# Mutating a minibinder against a Parvularcula thioesterase domain-containing protein

The target is a thioesterase domain-containing protein from Parvularcula.

Target sequence: MTDDFFPPANDAAIARIDDWRDRSSVLQWLAFSASIDDDGLLYRLSFAEHHIGNPAIRAIHGGVVSSFLQVCALAEIRGRGGPTITAKPVSVHCDFLRPAKGEDLLGRAVVIQRGTRLVFLELTGFQSDAGKPVAKANVAIRLHTDDTA

Starting binder: MAETERVEYGGITFELRVVDEEPLEGALDVEPASLEAARRGDPEDRELFEALRVKTRLTIELVRRYARRRR

Modelled complex:
């Protein structure tokens, strides 16, 4: 189920996100990917040891978690919004709710509102249980250059 | 229990809220291995790399500030 602010997620959105990942060492370092399920785009950080921030408890670094969620927000817009949309983050508010274990991290984006030049998204990061997220973020993104579209 | 810090860096506003500090405090102290490997992208990728680096360093600094204030 998707909102009306952007076109529904589809194979073209996945292809755009895959192309971005293939050209980005940052997305590759995050081991970032996306798939589509009944609820829309589902994002994944495929866990690697270099993601660990706290080896004592084997927790993913909070900076990596928040960066993953920021990338999810951009991927939602770039994937659904198409190849000409320009998106730049303006703010990231992140609540760290639980330690992220050394396991794959999943992300889900919800577009809360789309104004003329700003898009507001809520990002949820979770692992084994979507009802017990490890982090939530609110991200504001500026649509840049061609707001006449 | 919950603590909130707000900082502005690189034209981006970050607001961090820690609900359970004990496990997260340790997680925020350690810079990820191989972060330098993420540097090698094209110009657009460079901007993503800088954002990742800034957030990683900022998170570490915020945890250190919290640890100092607890004393």
């Amino acid at each position: 189920m998707t909102d009306d602010f952007f076109p529904p997620a589809n194979d073209a959105a996945i292809a755009r996100i895959d192309d971005w990942r293939d050209r980005s060492s940052v997305l590759q370092w995050l081991a970032f990917s996306a798939s589509i399920d009944d609820d829309g785009l589902l994002y994944r950080l495929s866990f690697a040891e270099h993601h660990i921030g706290n080896p004592a408890i084997r927790a993913i670094h909070g900076g990596v978690v928040s960066s993953f969620l920021q990338v999810c927000a951009l991927a939602e817009i770039r994937g659904r919004g198409g190849p000409t949309i320009t998106a730049k983050p303006v703010s990231v508010h992140c609540d760290f709710l639980r330690p992220a274990k050394g396991e794959d991290l999943l992300g889900r984006a919800v577009v809360i509102q789309r104004g003329t030049r700003l898009v507001f998204l809520e990002l949820t990061g979770f692992q084994s249980d979507a009802g017990k997220p490890v982090a939530k973020a609110n991200v504001a993104i500026r649509l840049h250059t061609d707001d006449t579209a | 229990m919950a603590e909130t810090e707000r900082v502005e860096y690189g034209g981006i506003t970050f607001e961090l809220r820690v609900v359970d500090e004990e496990p997260l405090e340790g997680a925020l102290d350690v810079e990820p291995a191989s972060l330098e490997a993420a540097r090698r992208g094209d110009p657009e990728d460079r901007e993503l790399f800088e954002a990742l680096r800034v957030k990683t360093r900022l998170t570490i600094e915020l945890v250190r500030r919290y640890a100092r204030r607890r004393r």

All structures and binding outcomes here are computed predictions, not measurements.

## p.Ser34Ala

The binder's loop residue Ser34 hydrogen-bonds through its backbone to target Trp29. Alanine is expected to reduce affinity, so the starting design remains the parent. No reliable pose emerges; perhaps a polar side chain helps shape this loop.

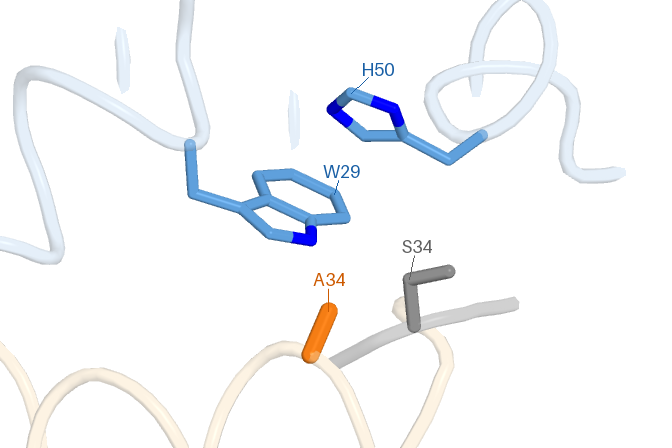
p.Ser34Ala near target Trp29 and His50, with the old side chain gray, the new one orange and target residues blue. These views use one predicted model apiece and draw its polar contacts as dashes; the text goes by what most predictions agree on, which may be fewer bonds.

## p.Glu31Val

In the same binder loop, Glu31 only grazes target His61. The valine variant is expected to be a weaker binder and is dropped. Its placement is uncertain, and so slight an original contact does not explain the loss.

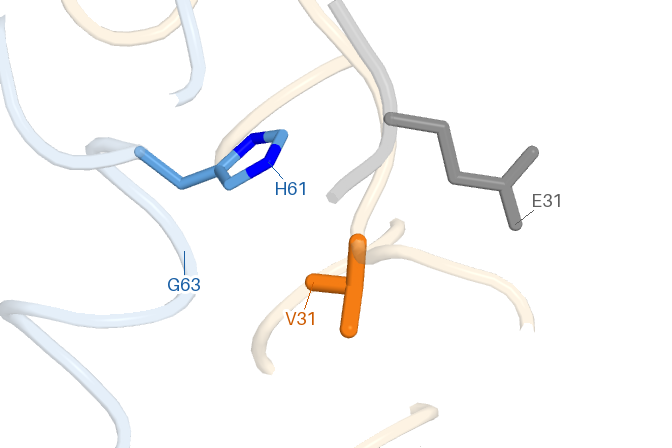
p.Glu31Val near target His61 and Gly63.

## p.Glu5Lys

Glu5, on the binder's first strand, has no lasting target contact. Reversing its charge leaves predicted affinity about level, and the parent stays. Lysine also sits clear of the target, which probably explains the tolerance.

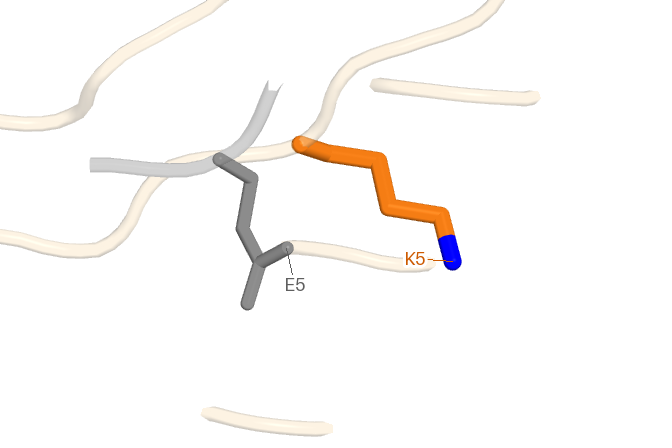
p.Glu5Lys, with no target residue close enough to draw.

## p.Pro32Asn

The binder's loop residue Pro32 rests against target Trp29 and His61. Asparagine brings a predicted loss and is not kept. The complex cannot be modeled with confidence, but proline plausibly stiffens the loop while offering those aromatic rings a nonpolar surface.

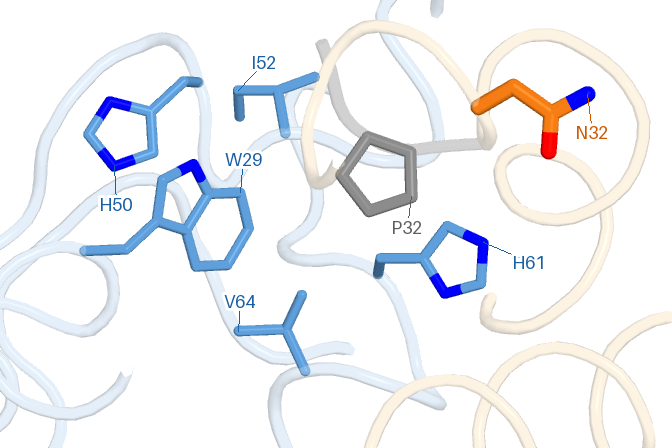
p.Pro32Asn, overlaid on the parent's pose, near target Trp29, His61 and Val64.

## p.Arg17Asn/p.Val30Tyr

Arg17, on the binder's second strand, pairs its backbone with target Cys94 and Phe96 and forms a salt bridge with Asp95. The binder's loop residue Val30 touches target Gly53 and makes a backbone hydrogen bond to His61.

This pair is expected to reduce affinity and is discarded. No dependable pose results. Losing the salt bridge may matter, though the bulky tyrosine could also be responsible.

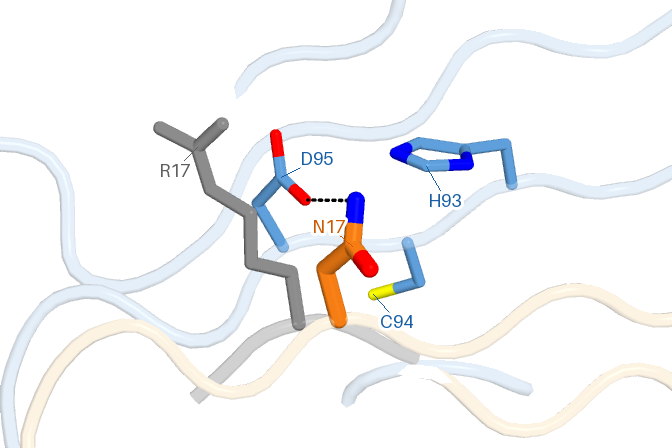
p.Arg17Asn beside target His93, Cys94 and Asp95.

## p.Gly26Ala/p.Leu28Ala

Gly26, in the binder's first helix, brushes target Gly53 and Asn54, while Leu28 in the following loop skims target His61.

The double variant is expected to be a stronger binder and becomes the parent. Ala26 now meets target Pro99, and Ala28 settles against His61. Alanine may steady the helix at one site and fit more closely at the other, but their contributions cannot be separated.

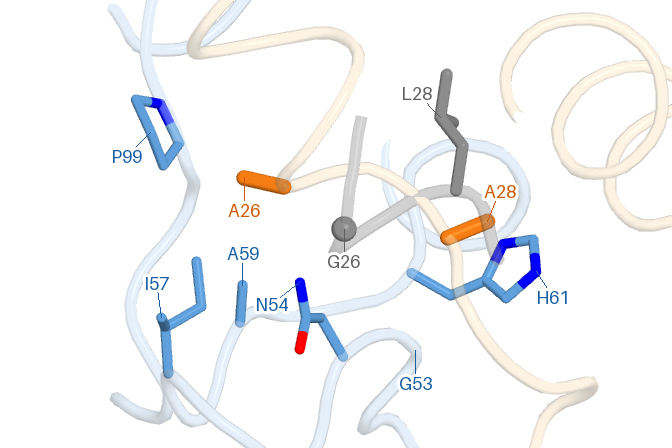
p.Gly26Ala/p.Leu28Ala, with the old binder overlaid on the new pose, near target Asn54, His61 and Pro99.

## p.Lys55Gln

From the binder's second helix, Lys55 lies against target Gly63, Ser66 and Ser67 and hydrogen-bonds to Gln70. Glutamine is expected to enhance affinity and is carried forward.

It keeps those contacts and adds hydrogen bonds to Ser66 and to Ser67's side chain and backbone. Binder Leu52 also gains contact with target Val64. A long side chain that both donates and accepts hydrogen bonds seems to suit this uncharged polar patch.

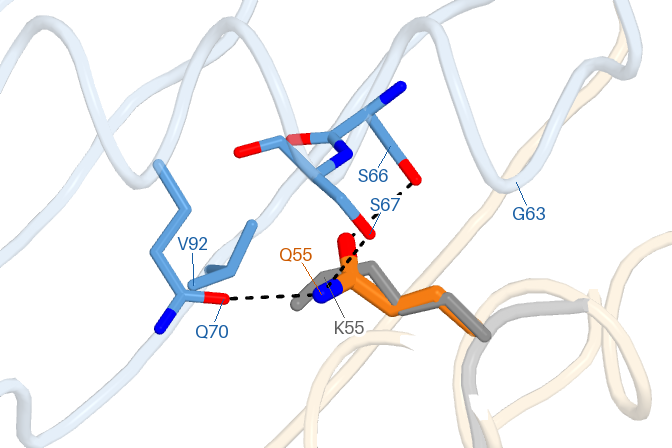
p.Lys55Gln facing target Gly63, Ser66, Ser67 and Gln70.

## p.Ala27Thr

The binder's loop residue Ala27 makes no consistent target contact. With threonine, predicted affinity is essentially unchanged, so the parent stands. The new residue reaches target Gly53, Asn54 and His61, apparently too lightly to matter.

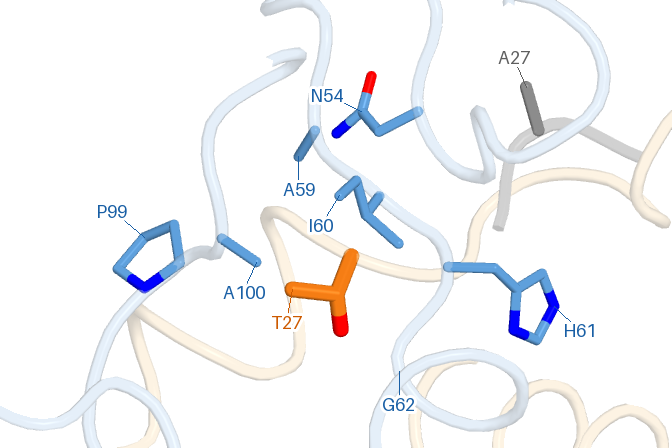
p.Ala27Thr, with the old binder overlaid on the new pose, near target Asn54 and His61.

## p.Phe14Leu/p.Leu52Arg/p.Leu62Val

Phe14, on the binder's second strand, leans on target Val92. In its second helix, Leu52 contacts target Trp29, Val64 and Ser67, and Leu62 contacts Phe96.

The result is a large predicted loss, and the variant is set aside without a trustworthy pose. Putting a charge into Leu52's largely nonpolar niche is a plausible cause, although the other mutations also shrink hydrophobic side chains.

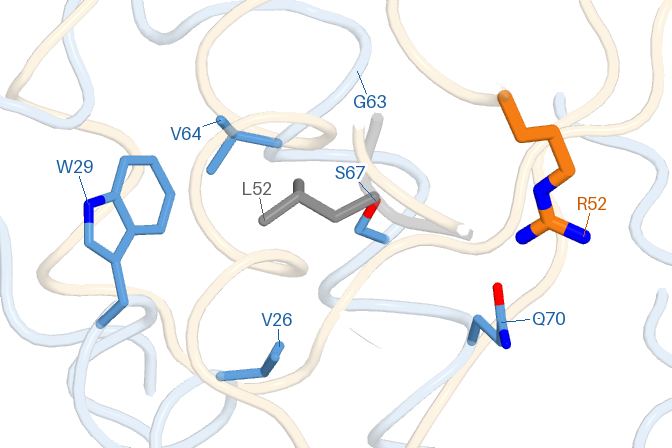
p.Leu52Arg, overlaid on the parent's pose, near target Trp29, Val64 and Ser67.

## p.Arg17Glu/p.Leu48Tyr

Binder Arg17 makes the salt bridge to target Asp95, and Leu48, in the second helix, nestles against target Trp20 and Val26.

This variant is expected to be a much weaker binder and is dropped. Its binding mode is unresolved. Glutamate could repel Asp95, and tyrosine could crowd the leucine's site.

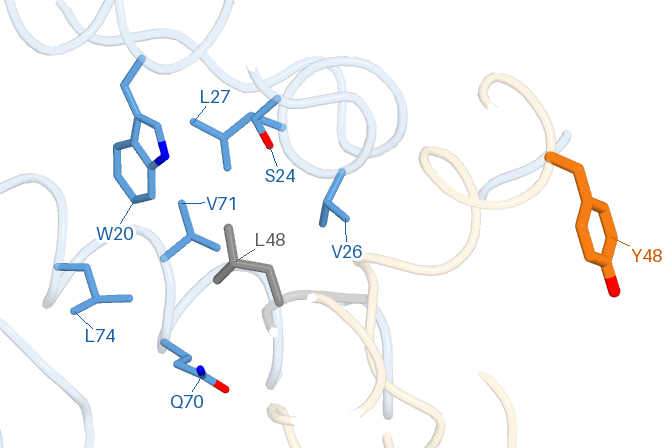
p.Leu48Tyr, overlaid on the parent's pose, near target Trp20, Val26 and Leu74.

## p.Phe14Tyr/p.Gln55Thr

Binder Phe14 touches target Val92, while binder Gln55 hydrogen-bonds to target Ser66, Ser67 and Gln70. Together the mutations are expected to reduce affinity, leaving the parent in place.

Tyr14 retains the Val92 contact. Thr55 bonds to Ser67 and the Gly63 backbone but loses Ser66 and Gln70. Its shorter reach is the likelier cause, though neither mutation is tested alone.

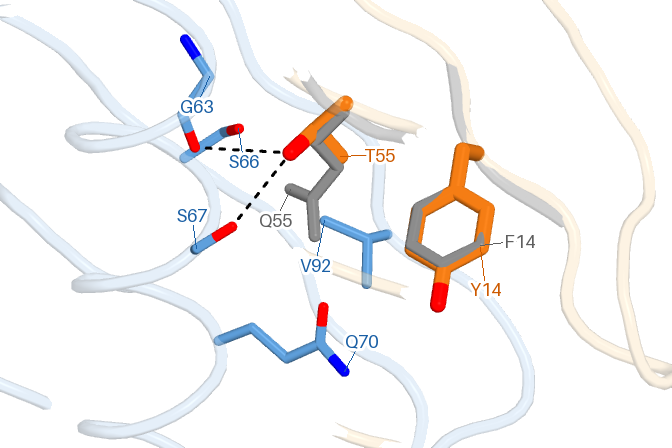
p.Phe14Tyr/p.Gln55Thr near target Ser66, Ser67, Gln70 and Val92.

## p.Glu47Ala/p.Ala51His/p.Thr59Met

Along the binder's second helix, Glu47 has no stable target contact, and Ala51 just reaches target Ser67 and Gln70. Thr59 sits against target His61 and Gly62 and hydrogen-bonds to the Gly63 backbone.

Predicted affinity holds about steady, and the parent is retained. Ala47 stays clear, His51 hydrogen-bonds to Gln70, and Met59 trades the Gly63 bond for contact with target Phe96. The gains and losses may cancel.

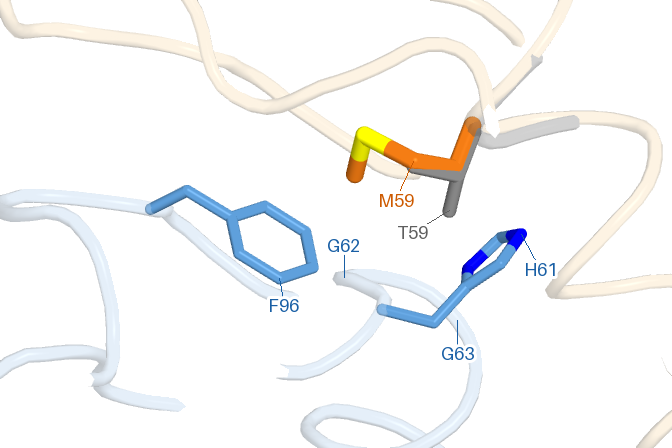
p.Thr59Met near target His61, Gly62, Gly63 and Phe96.

## p.Glu15His/p.Val30Ile/p.Leu48Tyr

The binder's strand residue Glu15 pairs with the backbone of target Val92 and Cys94 and hydrogen-bonds to His93. Binder Val30 has no persistent contact in this parent, and binder Leu48 meets target Trp20 and Val26.

The trio is expected to reduce affinity sharply and is not kept. No convincing pose is found. Tyr48 now features in two large predicted losses, suggesting it is too bulky, but the His93 bond may matter too.

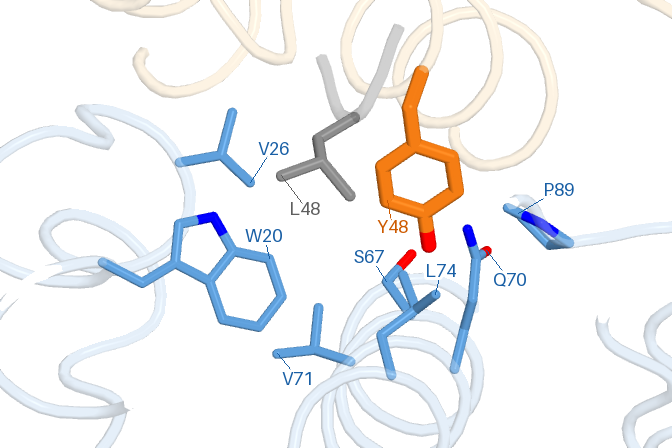
p.Leu48Tyr, overlaid on the parent's pose, near target Trp20, Val26 and Val71.

## p.Gly11Pro/p.Glu21Gln/p.Asp45Gln

The binder's loop residue Gly11 grazes target Val90, and Glu21 in its first helix makes no regular contact. Asp45, in its second helix, hydrogen-bonds to target Ser24 and the Ser25 backbone.

A large predicted loss rules this variant out, and its position on the target is unclear. Glutamine may be too long to reproduce aspartate's bonds, or proline may distort the turn before the pairing strand.

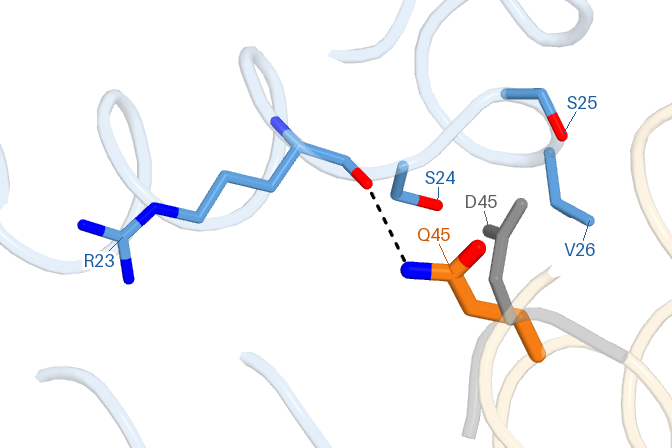
p.Asp45Gln near target Ser24, Ser25 and Val26.

## p.Gly11His/p.Thr59Ser

Binder Gly11 lightly touches target Val90, while binder Thr59 contacts target His61, Gly62 and the Gly63 backbone. Little change in affinity is expected, so the parent stays.

His11 remains peripheral, and Ser59 keeps Gly62 and the Gly63 bond. It loses His61, but binder Ile60 picks up that contact, possibly compensating.

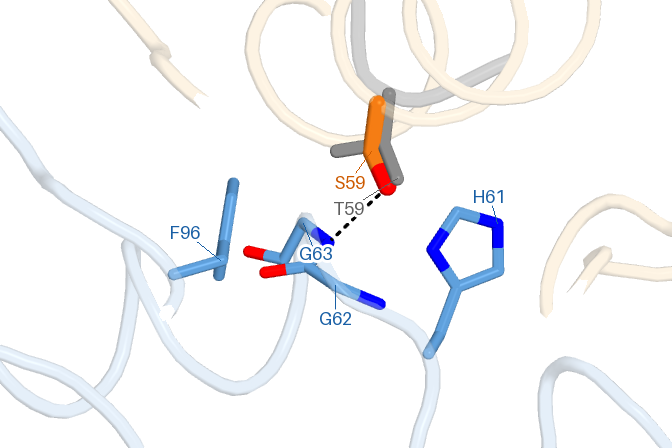
p.Thr59Ser near target His61, Gly62 and Gly63.

## p.Glu44Ala/p.Leu52Ser

In the binder's second helix, Glu44 forms a salt bridge with target Arg78, and Leu52 fits against target Trp29, Val64 and Ser67. This pair is expected to give a far weaker binder and is discarded.

The salt bridge disappears, and Ser52 retains only a hydrogen bond to Ser67. Binder Gln55 also loses its Gly63 contact and a bond to Ser67. Both replacements tried for Leu52 accompany large predicted losses, hinting that nonpolar bulk matters there, though the missing salt bridge may contribute.

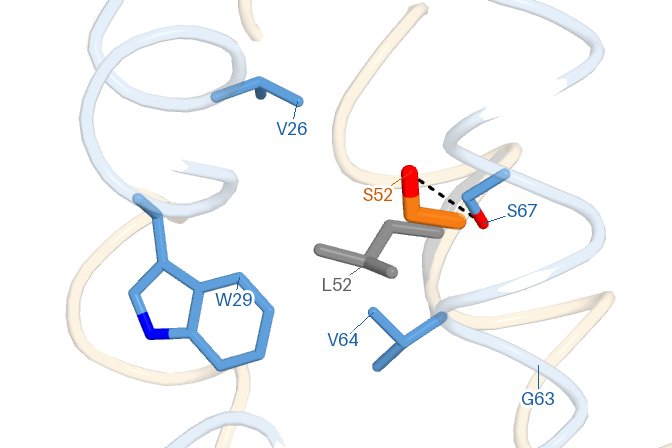
p.Leu52Ser near target Trp29, Val64 and Ser67.

## p.Ser34Asp/p.Ala51Gln/p.Thr59Met

In this parent, binder Ser34 hydrogen-bonds to target Trp29. Binder Ala51 skims target Ser67 and Gln70, and binder Thr59 meets target His61, Gly62 and Gly63.

The combination gives a predicted gain and becomes the parent. Asp34 bonds to Trp29 through its backbone, Gln51 hydrogen-bonds to Gln70, and Met59 reaches target Phe96 while giving up the Gly63 bond. Binder Ala33 gains target His50, although Leu48 loses target Trp20 and Leu52 loses Val64. Met59 also appeared in a neutral variant, so its partners may matter, but no single mutation can take the credit.

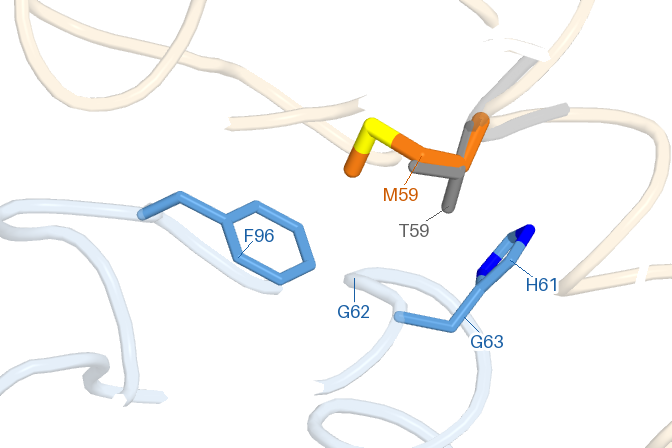
p.Thr59Met beside target His61, Gly62 and Phe96.

## The resulting design

The best design carries p.Gly26Ala/p.Leu28Ala/p.Ser34Asp/p.Ala51Gln/p.Lys55Gln/p.Thr59Met. It is expected to be a much stronger binder than the starting design, and its interface is modeled with confidence.

Final binder: MAETERVEYGGITFELRVVDEEPLEAAADVEPADLEAARRGDPEDRELFEQLRVQTRLMIELVRRYARRRR

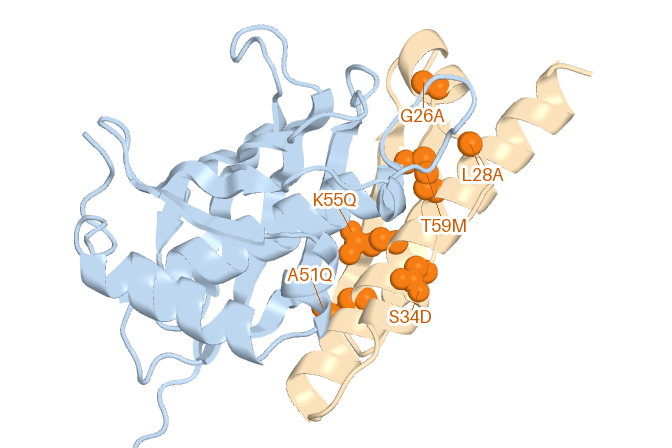
The final complex, with the target pale blue, the binder pale orange and side chains that differ from the start as orange spheres.

## What this target wants

The predictions favor a binder strand, residues 13 to 19, paired with the backbone of target Val90 through Phe96. Along it, Phe14 covers target Val92, Glu15 bonds to His93, and Arg17 balances Asp95.

On the binder's second helix, the clearest preference is Gln55, whose amide spans target Ser66, Ser67 and Gln70. The favored designs also keep leucines at 48 and 52 against target Val26 and Trp29, and acids at 44 and 45 facing target Arg78 and Ser24. Binder Gln51 and Met59 add contacts with target Gln70 and Phe96, though position 59 appears tolerant. In the preceding binder segment, the models favor alanines at 26 and 28, Pro32 against target Trp29, and a small polar residue at 34.

The predictions argue against binder Val31, Asn32 and Ala34. With less certainty, because the mutations came in groups, they also discourage removing Arg17's positive charge, enlarging Leu48 to tyrosine, making position 52 polar or charged, and shortening Gln55.